A minibinder against a grass 4a-hydroxytetrahydrobiopterin dehydratase

The binder covered a surface formed by a helix, the edge of a neighboring strand and several loops of its target, a 4a-hydroxytetrahydrobiopterin dehydratase from the grass family, Poaceae. All structures and outcomes here were computed, and none was measured in a laboratory.

Target sequence: MEGRTLLRDQAAPSASAPTGRSASQATGDEAAAKVELSKRSCVSCNSKDLQAMSEDSAKTLLEQVAGWEMKNEGGILKLHRAWKVKNFAKGLEFFQLVAAVAEEEGHHPDLHLVGWNNVKIDVWTHSVSGLTDNDFILAAKINELKLGELLSKKKATAQE

Starting binder, 63 residues: QSFFSFFLFKYFLSILLKELILKKIRSLTITTYEIGKGTYLVVFKYKDKDGKDYKAPYYFKKR

Modelled complex:
Amino acid sequence: MEGRTLLRDQAAPSASAPTGRSASQATGDEAAAKVELSKRSCVSCNSKDLQAMSEDSAKTLLEQVAGWEMKNEGGILKLHRAWKVKNFAKGLEFFQLVAAVAEEEGHHPDLHLVGWNNVKIDVWTHSVSGLTDNDFILAAKINELKLGELLSKKKATAQE
Amino acid sequence: QSFFSFFLFKYFLSILLKELILKKIRSLTITTYEIGKGTYLVVFKYKDKDGKDYKAPYYFKKR
């Protein structure tokens, strides 16, 4: 079957297919197509369109944000993740990075720095007392932060 | 009088956190509430060395 279209595709199959480095246009398109949550923007706080998602829907999205877990506090589902940082000052630096992402998105998490080097972040949507797509979008963008120099001599757990 | 420009948040945070380090605090929690019209309530909760709790609310406005 001529499904490969190689009959026509002199264009280095969009060169884009394998290279990703020289064919700048094709590379950009592939990157955008693969990144779903972290490419999305948080929208509309306090909108009547915003509703807390079901636990099953949340479990499905949770698989797309490595290292985060779901917790239930008084019937309210929240996203939770913890990190160990090198020291308290690095924890504060981490908070400033997260705050910049949150300000850009217009959606803010709860930030905890306890025991001098333990960072904990909870993400949830107060207006619906639960989880929305915005919470997962924010978690995905936090996962993209370059935290390596802030984190304690890490265990390989950051791979998740 | 209890709110600040959004562009000053990082500066305010930098100053406040330095002061909290000098007080030898043991923990810090920052909770942010969106109040509407681009206004945020940011609540700092911290414990001192004796475990006593403190709560400091601040308002910020996004521009």
């Amino acid at each position: 079957m001529e499904g490969r279209t190689l009959l026509r595709d002199q264009a280095a199959p969009s060169a884009s297919a394998p290279t990703g480095r020289s064919a700048s246009q094709a590379t950009g398109d592939e990157a955008a197509a693969k990144v779903e949550l972290s490419k999305r923007s948080c929208v509309s706080c306090n909108s009547k369109d915003l509703q807390a998602m079901s636990e099953d829907s949340a479990k499905t999205l949770l698989e797309q944000v490595a290292g985060w877990e779901m917790k239930n506090e008084g019937g309210i589902l929240k996203l939770h993740r913890a990190w160990k940082v090198k020291n308290f000052a690095k924890g504060l630096e981490f908070f400033q990075l997260v705050a910049a992402v949150a300000e850009e998105e217009g959606h803010h998490p709860d930030l905890h720095l306890v025991g001098w080097n333990n960072v904990k972040i909870d993400v949830w949507t107060h207006s619906v007392s639960g989880l929305t797509d915005n919470d997962f979008i924010l978690a995905a963008k936090i996962n993209e932060l370059k935290l390596g120099e802030l984190l304690s001599k890490k265990k390989a757990t950051a791979q998740e | 009088q209890s709110f600040f420009s959004f562009f000053l948040f990082k500066y305010f945070l930098s100053i406040l956190l330095k002061e909290l380090i000098l007080k030898k605090i043991r923990s810090l929690t920052i909770t942010t509430y969106e109040i509407g019209k681009g206004t945020y309530l940011v609540v700092f909760k911290y414990k001192d060395k004796d475990g006593k709790d403190y709560k400091a609310p601040y308002y910020f406005k996004k521009r």

The target's helix presented Phe88, Leu92, Phe95, Gln96, Ala99 and Glu103, and its strand ran from Asp110 to Val114, with His108 and His126 in nearby loops. The binder laid its own helix against the former and its second strand along the latter. Every mutation was made in the binder, each time on the best sequence so far, called the working design.

The first design changed phenylalanine 9 to tyrosine, tyrosine 11 to glutamate and isoleucine 25 to proline. Phe9 had grazed target Ala99 and Glu103, Ile25 had rested on target Phe88, and Tyr11 had no lasting contact. Together the mutations improved predicted binding, and this became the working design. Tyr9 settled against target Ala99, Ala102 and His108 and made a backbone hydrogen bond with Glu103. Pro25 stayed on target Phe88, and Glu11 remained uninvolved. The better-seated ring was a plausible cause, though it was not tested alone.

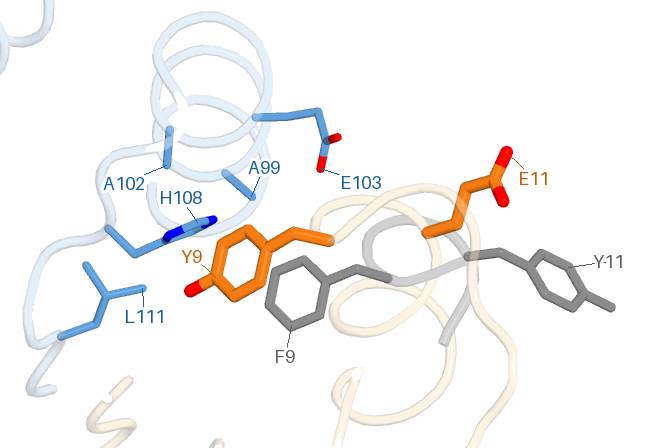
Phenylalanine 9 to tyrosine and tyrosine 11 to glutamate near target Ala99, Ala102, Glu103 and His108, with old side chains in gray, new ones in orange and target residues in blue. The close-ups each come from a single predicted structure, whose polar contacts are dashed; the discussion ignores those that don't recur across predictions.

The second design changed tyrosine 33 to phenylalanine, phenylalanine 60 to tryptophan and lysine 62 to arginine. Tyr33 had leaned on target His126, Lys62 had formed a salt bridge with target Glu103, and Phe60 had no steady partner. The variant was predicted to engage the target more strongly, and all three mutations were kept. In a shifted pose, Phe33 stayed on target His126, Trp60 reached target His108, and Arg62 added a hydrogen bond to the backbone of target Glu103 while keeping the bridge. The larger ring and arginine's extra donors may both have helped.

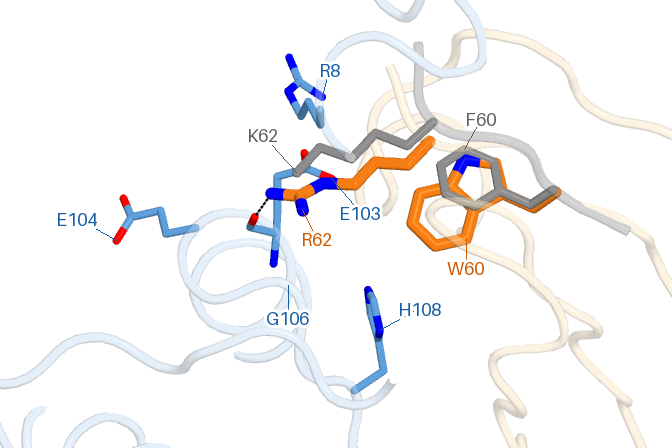
Phenylalanine 60 to tryptophan and lysine 62 to arginine, with target Glu103, Gly106 and His108.

Next came isoleucine 21 to alanine, isoleucine 30 to threonine and tyrosine 40 to glutamine. On the target, Ile21 had touched Leu92, Ile30 had touched Phe95 and Leu111, and Tyr40 had touched His108. Modelled recognition was far poorer, and the design was dropped. Gln40 still met target His108, but Ala21 hardly reached Leu92, and Thr30 retained only its backbone hydrogen bond to Leu111. The smaller side chains probably left the target's hydrophobic patch poorly covered.

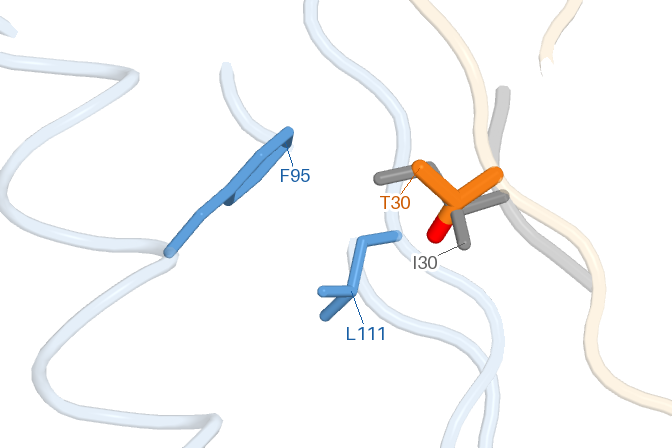
Isoleucine 30 to threonine beside target Phe95 and Leu111.

The fourth design changed threonine 31 to glutamine and aspartate 50 to asparagine. Thr31 had lain against target Asp110, while Asp50 had no regular contact. The variant was expected to bind more tightly and became the working design. The pose moved, but Gln31 still lay against target Asp110 and Asn50 gained no partner, so the contacts did not explain the gain.

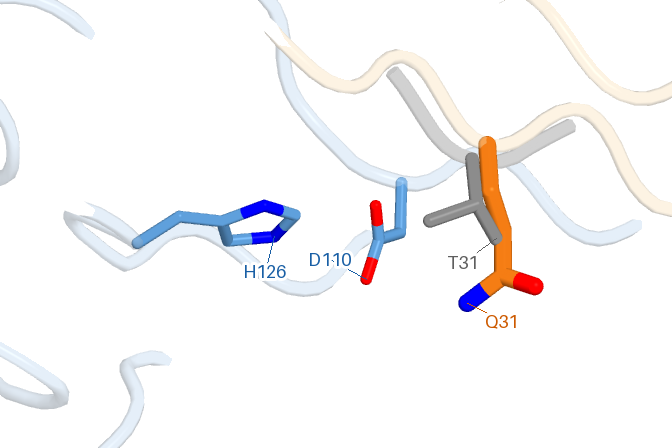
Threonine 31 to glutamine, with target Asp110 and His126.

Leucine 13 to tyrosine, threonine 32 to asparagine and phenylalanine 33 to asparagine followed. Leu13 had skimmed target Phe95, Gln96 and Ala99, while Thr32 and Phe33 had met target His108 and His126, respectively. These mutations severely impaired predicted binding and were discarded. No reliable bound arrangement emerged. Asparagine favors strands less than either residue it replaced, so a weakened binder strand was one possible cause.

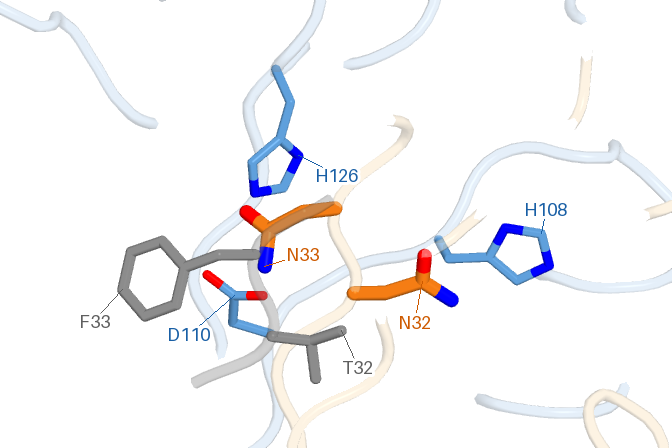
Threonine 32 and phenylalanine 33 to asparagine, with target His108, Asp110 and His126.

The sixth design changed leucine 17 to lysine, leucine 28 to alanine and arginine 62 to threonine. Leu17 had contacted target Gln96, Leu28 had covered target Phe95 and paired its backbone with Leu113, and Arg62 had held target Glu103. The variant engaged the target much less strongly in the prediction and was set aside. Ala28 kept only the backbone bond, and Thr62 let go. As the binder shifted, Lys17 met target Leu92 and hydrogen-bonded to Gln96, and binder Leu13 and Leu20 moved onto the target helix. These gains apparently could not replace the lost leucine contact and salt bridge.

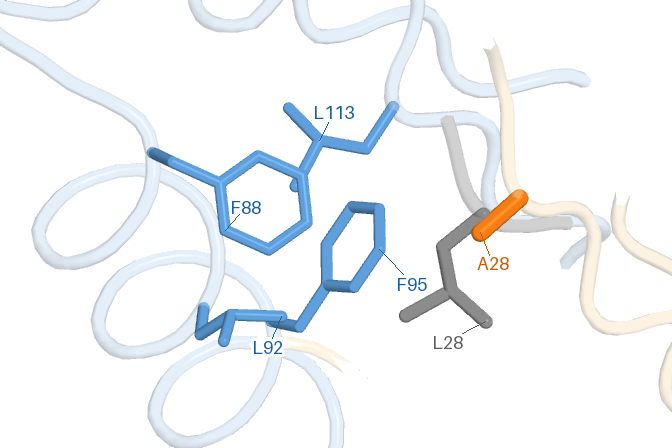
Leucine 28 to alanine among target Phe88, Leu92, Phe95 and Leu113.

The next design changed tyrosine 9 to arginine and leucine 13 to methionine. Tyr9 had nestled among target Ala99, Ala102, Glu103 and His108, with Leu13 only lightly touching the target helix. Predicted recognition was far poorer, and neither mutation was kept. Arg9 merely brushed target Gln96, and Met13 lay on Leu92 and Gln96. In the altered pose, binder Leu8, Leu28 and Trp60 lost contacts, although some others formed. Arginine probably could not fill the site as the ring had, despite the acidic residue nearby.

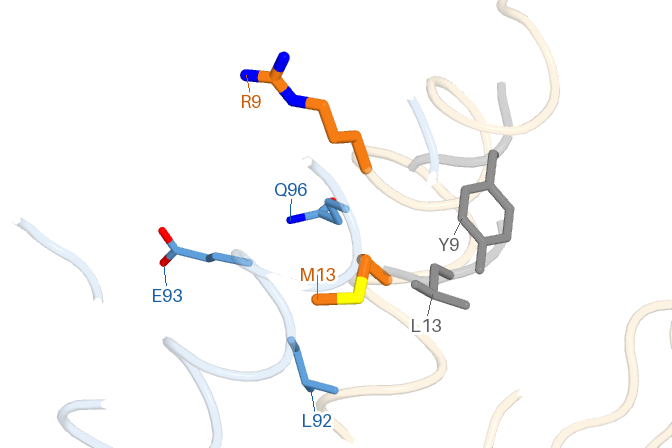
Tyrosine 9 to arginine and leucine 13 to methionine, with target Leu92, Glu93 and Gln96.

Lysine 10 to arginine was then paired with isoleucine 21 to methionine. Lys10 had rested on target Ala99 and Ile21 on target Leu92. The variant was expected to bind about as well as the working design, which stayed in place. Arg10 kept the same partner, and Met21 touched target Ala89 as well as Leu92. Both mutations preserved the character of the side chain, which probably explained the tolerance.

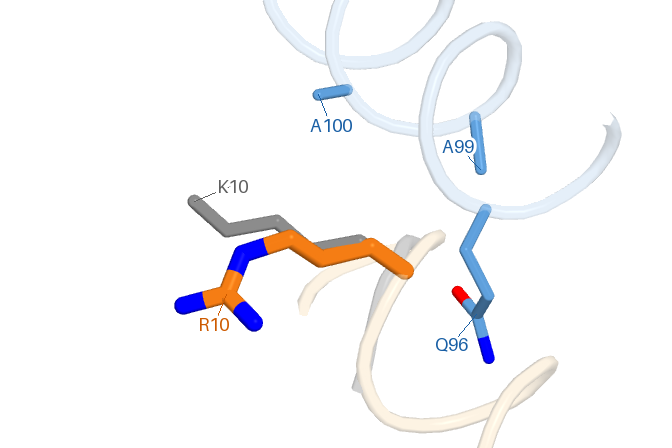
Lysine 10 to arginine beside target Gln96, Ala99 and Ala100.

The ninth design combined isoleucine 21 to methionine with arginine 26 to glutamine and tyrosine 40 to glutamate. The original residues had contacted target Leu92, Trp116 and His108, in that order. The mutations greatly impaired modelled binding and were dropped. The pose shifted, Gln26 traded target Trp116 for a backbone hydrogen bond with Gly115, and Glu40 scarcely reached target His108. Met21 behaved as it had when tolerated earlier, so suspicion fell on the other two mutations, each of which weakened contact with a target ring.

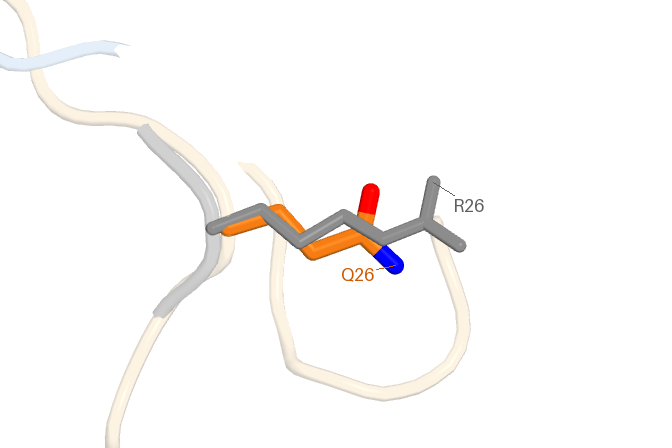
Arginine 26 to glutamine, with no target residue near enough to be drawn.

Leucine 13 to asparagine, arginine 26 to glutamine and glutamate 34 to aspartate came next. Leu13 had grazed the target helix, Arg26 had lain on target Trp116, and Glu34 had brushed target Cys45. The variant was predicted to engage the target far less strongly and was rejected. It could not be placed on the target with confidence, so contacts gave no explanation, although it shared Gln26 with the preceding design.

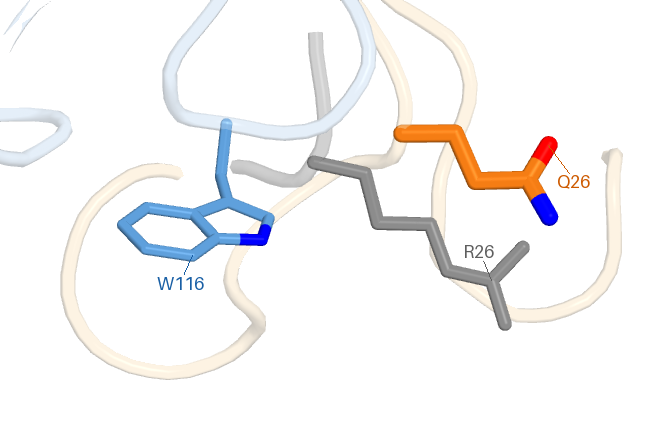
Arginine 26 to glutamine, with target Trp116.

The eleventh design changed leucine 8 to valine and leucine 28 to glutamate. Leu8 had leaned on target Glu103, and Leu28 had covered target Phe95 while pairing with Leu113. Computed recognition was much poorer, and the working design stood. Again there was no dependable pose. Burying a carboxylate among hydrophobic side chains is costly, which made Glu28 the likelier cause.

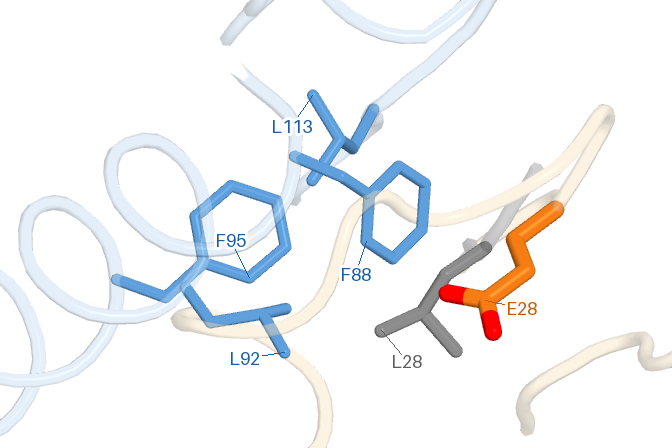
Leucine 28 to glutamate, overlaid on the earlier pose among target Phe88, Leu92, Phe95 and Leu113.

Another design changed leucine 28 to valine and tyrosine 40 to threonine, at the contacts with target Phe95 and His108. It was expected to bind less tightly and was not kept. Val28 preserved the backbone bond to target Leu113 but touched Phe88 instead of Phe95, and Thr40 lost its partner. Binder Leu17 took up target Phe95, and binder Thr32 hydrogen-bonded to the backbone of target His108. The loss was milder than in the designs with alanine or glutamate at 28, perhaps because valine retained some hydrophobic bulk.

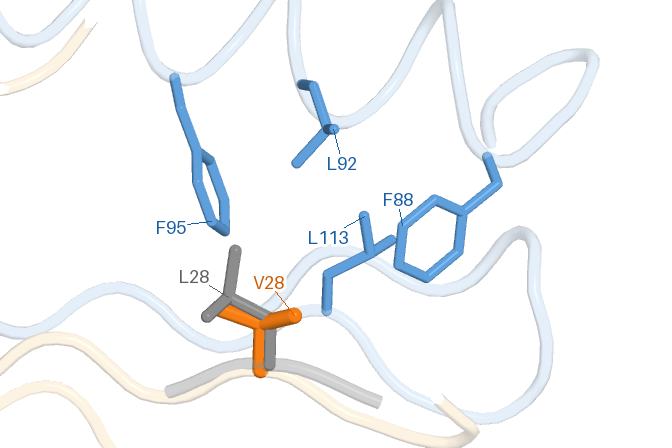
Leucine 28 to valine among target Phe88, Leu92, Phe95 and Leu113.

The thirteenth design changed leucine 8 to lysine, lysine 24 to phenylalanine and arginine 62 to glutamate. Leu8 and Arg62 had both contacted target Glu103, while Lys24 had no stable partner. The mutations impaired predicted binding and were discarded. In a shifted pose, Lys8 formed its own salt bridge with target Glu103, but neither Phe24 nor Glu62 held the target. The new bridge may have partly offset the loss of the arginine.

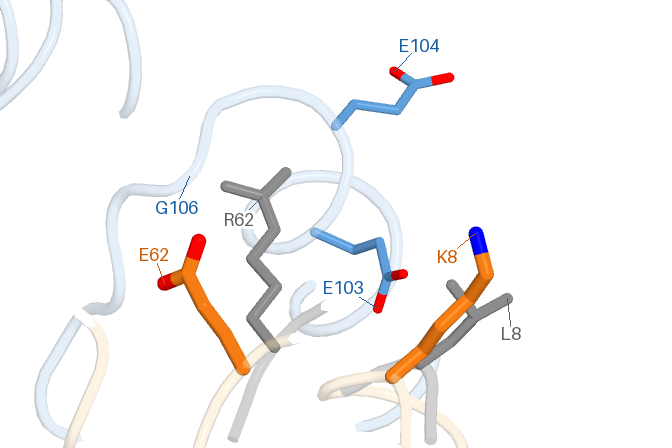
Leucine 8 to lysine and arginine 62 to glutamate near target Glu103, Glu104 and Gly106.

Leucine 17 to tyrosine, arginine 26 to leucine and threonine 29 to methionine followed. Leu17 had touched target Gln96, Arg26 had touched target Trp116, and Thr29 had hydrogen-bonded to target His112. The variant engaged the target far less strongly in the model and was dropped. The binder moved, Tyr17 went to target Leu92, and Leu26 left Trp116 for a backbone bond with Gly115. Met29 touched target His112 without a hydrogen bond, and binder Tyr9 lost target Ala102. Giving up the threonine hydroxyl and the arginine's contact with a ring may both have contributed.

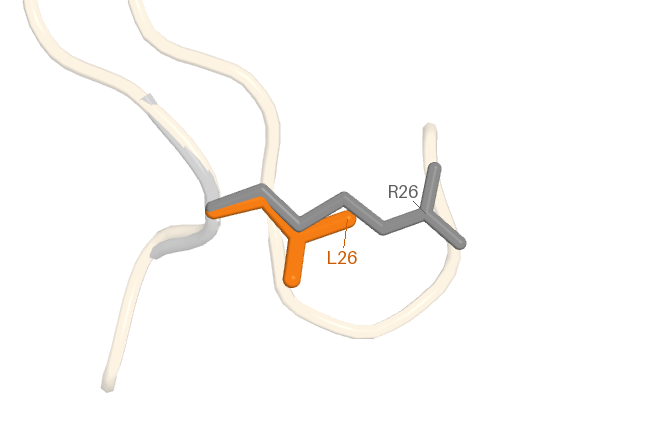
Arginine 26 to leucine, with no target residue within drawing distance.

The next design changed tyrosine 9 to phenylalanine, lysine 10 to serine and phenylalanine 33 to tyrosine. Tyr9 had occupied its site by target Ala102, Lys10 had rested on target Ala99, and Phe33 on target His126. Predicted recognition was poorer, so the working design remained. Phe9 kept most of tyrosine's contacts but lost target Ala102, Ser10 made only glancing contact, and Tyr33 stayed on target His126. The pose shifted, and binder Trp60 came off target His108. The shorter side chains at 9 and 10 probably seated the helix less well.

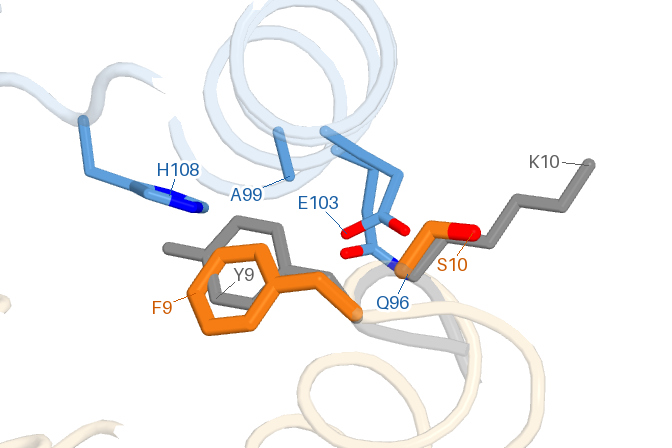
Tyrosine 9 to phenylalanine and lysine 10 to serine, with target Gln96, Ala99, Glu103 and His108.

The sixteenth design changed tyrosine 9 to tryptophan, lysine 10 to asparagine and arginine 62 to glutamine, all at contacts around target Ala99 and Glu103. It was expected to bind much less tightly and was set aside. With the binder displaced, Trp9 only grazed target Glu103, Asn10 lost contact, and Gln62 offered target Glu103 a hydrogen bond but no salt bridge. Tryptophan may have been too large for the tyrosine's site, though the accompanying losses could also have accounted for the result.

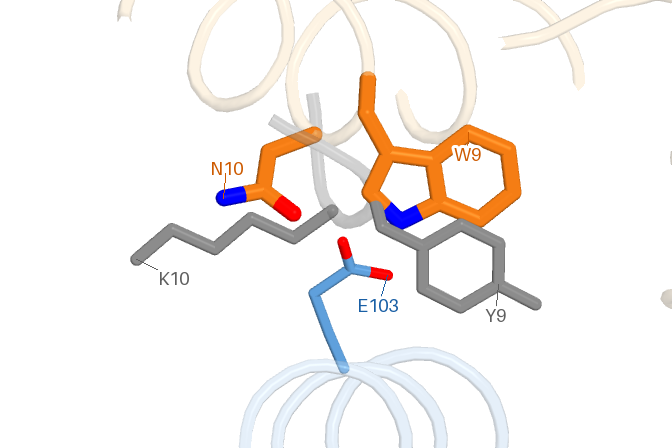
Tyrosine 9 to tryptophan and lysine 10 to asparagine, with target Glu103.

Serine 14 to alanine, isoleucine 21 to valine and phenylalanine 33 to tyrosine came next. Ser14 had hydrogen-bonded to target Gln96, while Ile21 and Phe33 had met target Leu92 and His126. The mutations had essentially no effect on predicted binding and were not adopted. Ala14 and Val21 touched their partners only lightly, and Tyr33 stayed on target His126. This suggested that the serine's hydrogen bond was dispensable and that either ring served at 33.

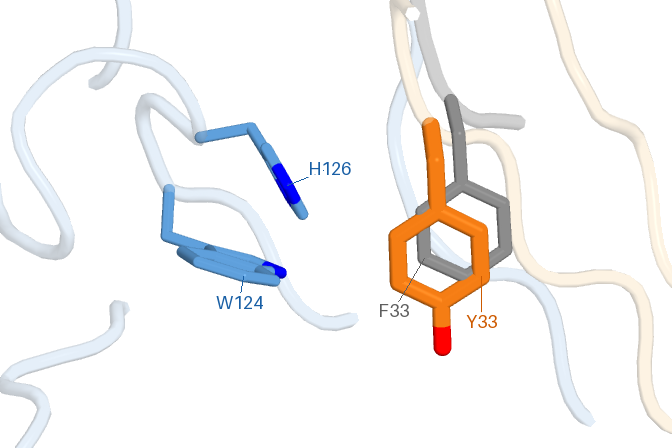
Phenylalanine 33 to tyrosine beside target Trp124 and His126.

The eighteenth design changed leucine 13 to valine, serine 14 to aspartate and arginine 62 to glutamine. Leu13 had skimmed the target helix, Ser14 had bonded to target Gln96, and Arg62 had bridged to target Glu103. The variant was predicted to engage the target far less strongly and was rejected. In a shifted pose, Val13 lay on target Ala99 and Asp14 kept the bond to Gln96, but Gln62 hardly touched Glu103. The missing salt bridge was a likely contributor, since every design that gave up Arg62 fared worse.

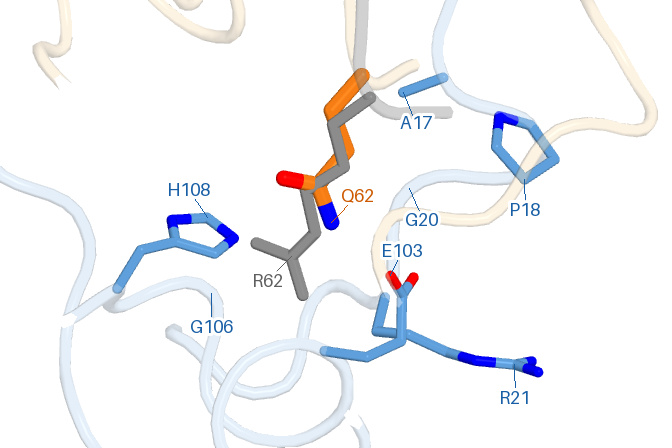
Arginine 62 to glutamine, with target Glu103, Gly106 and His108.

The best overall was the fourth design, which carried the mutations of the first and second along with its own. It had a confidently modelled interface and was predicted to bind far better than the starting binder.

Final binder: QSFFSFFLYKEFLSILLKELILKKPRSLTIQTFEIGKGTYLVVFKYKDKNGKDYKAPYYWKRR

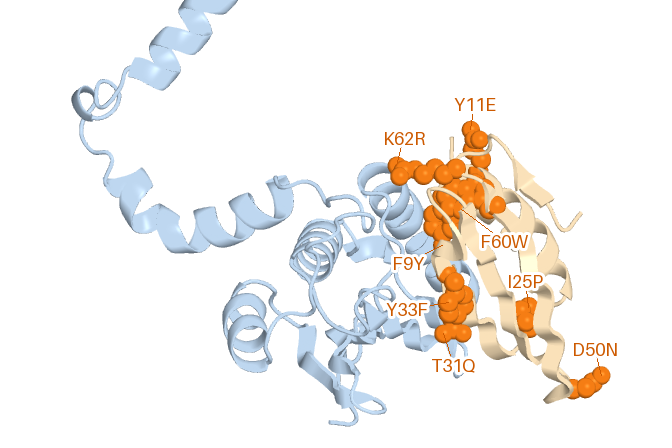
The final complex, with the target in pale blue, the binder in pale orange and side chains that differ from the start as orange spheres.

Because mutations always came in groups, the preferences of single positions remained inferences. The predictions favored a binder strand paired with the backbone of target Leu111 and Leu113, with full-sized hydrophobic side chains, Leu28 and Ile30, covering target Phe95. Along that strand they favored Arg26 against target Trp116, Thr29 hydrogen-bonding to target His112, and an aromatic ring at 33 against target His126. Around target Ala99, Glu103 and His108, they favored tyrosine at binder position 9 over phenylalanine, tryptophan or arginine, together with a long basic residue at 10, the rings of Tyr40 and Trp60, and a salt bridge from Arg62.

Binder position 21 tolerated isoleucine, methionine or valine near target Leu92, and position 14 tolerated alanine. The predictions argued against shortening the side chains at 28 and 30 or making them polar, against removing the ring at 40, and against neutralizing or reversing the charge at 62. They also favored leaving binder Leu13 and Leu17 alone, since every design that altered either was predicted to bind far worse, however light the contacts of Leu13 appeared.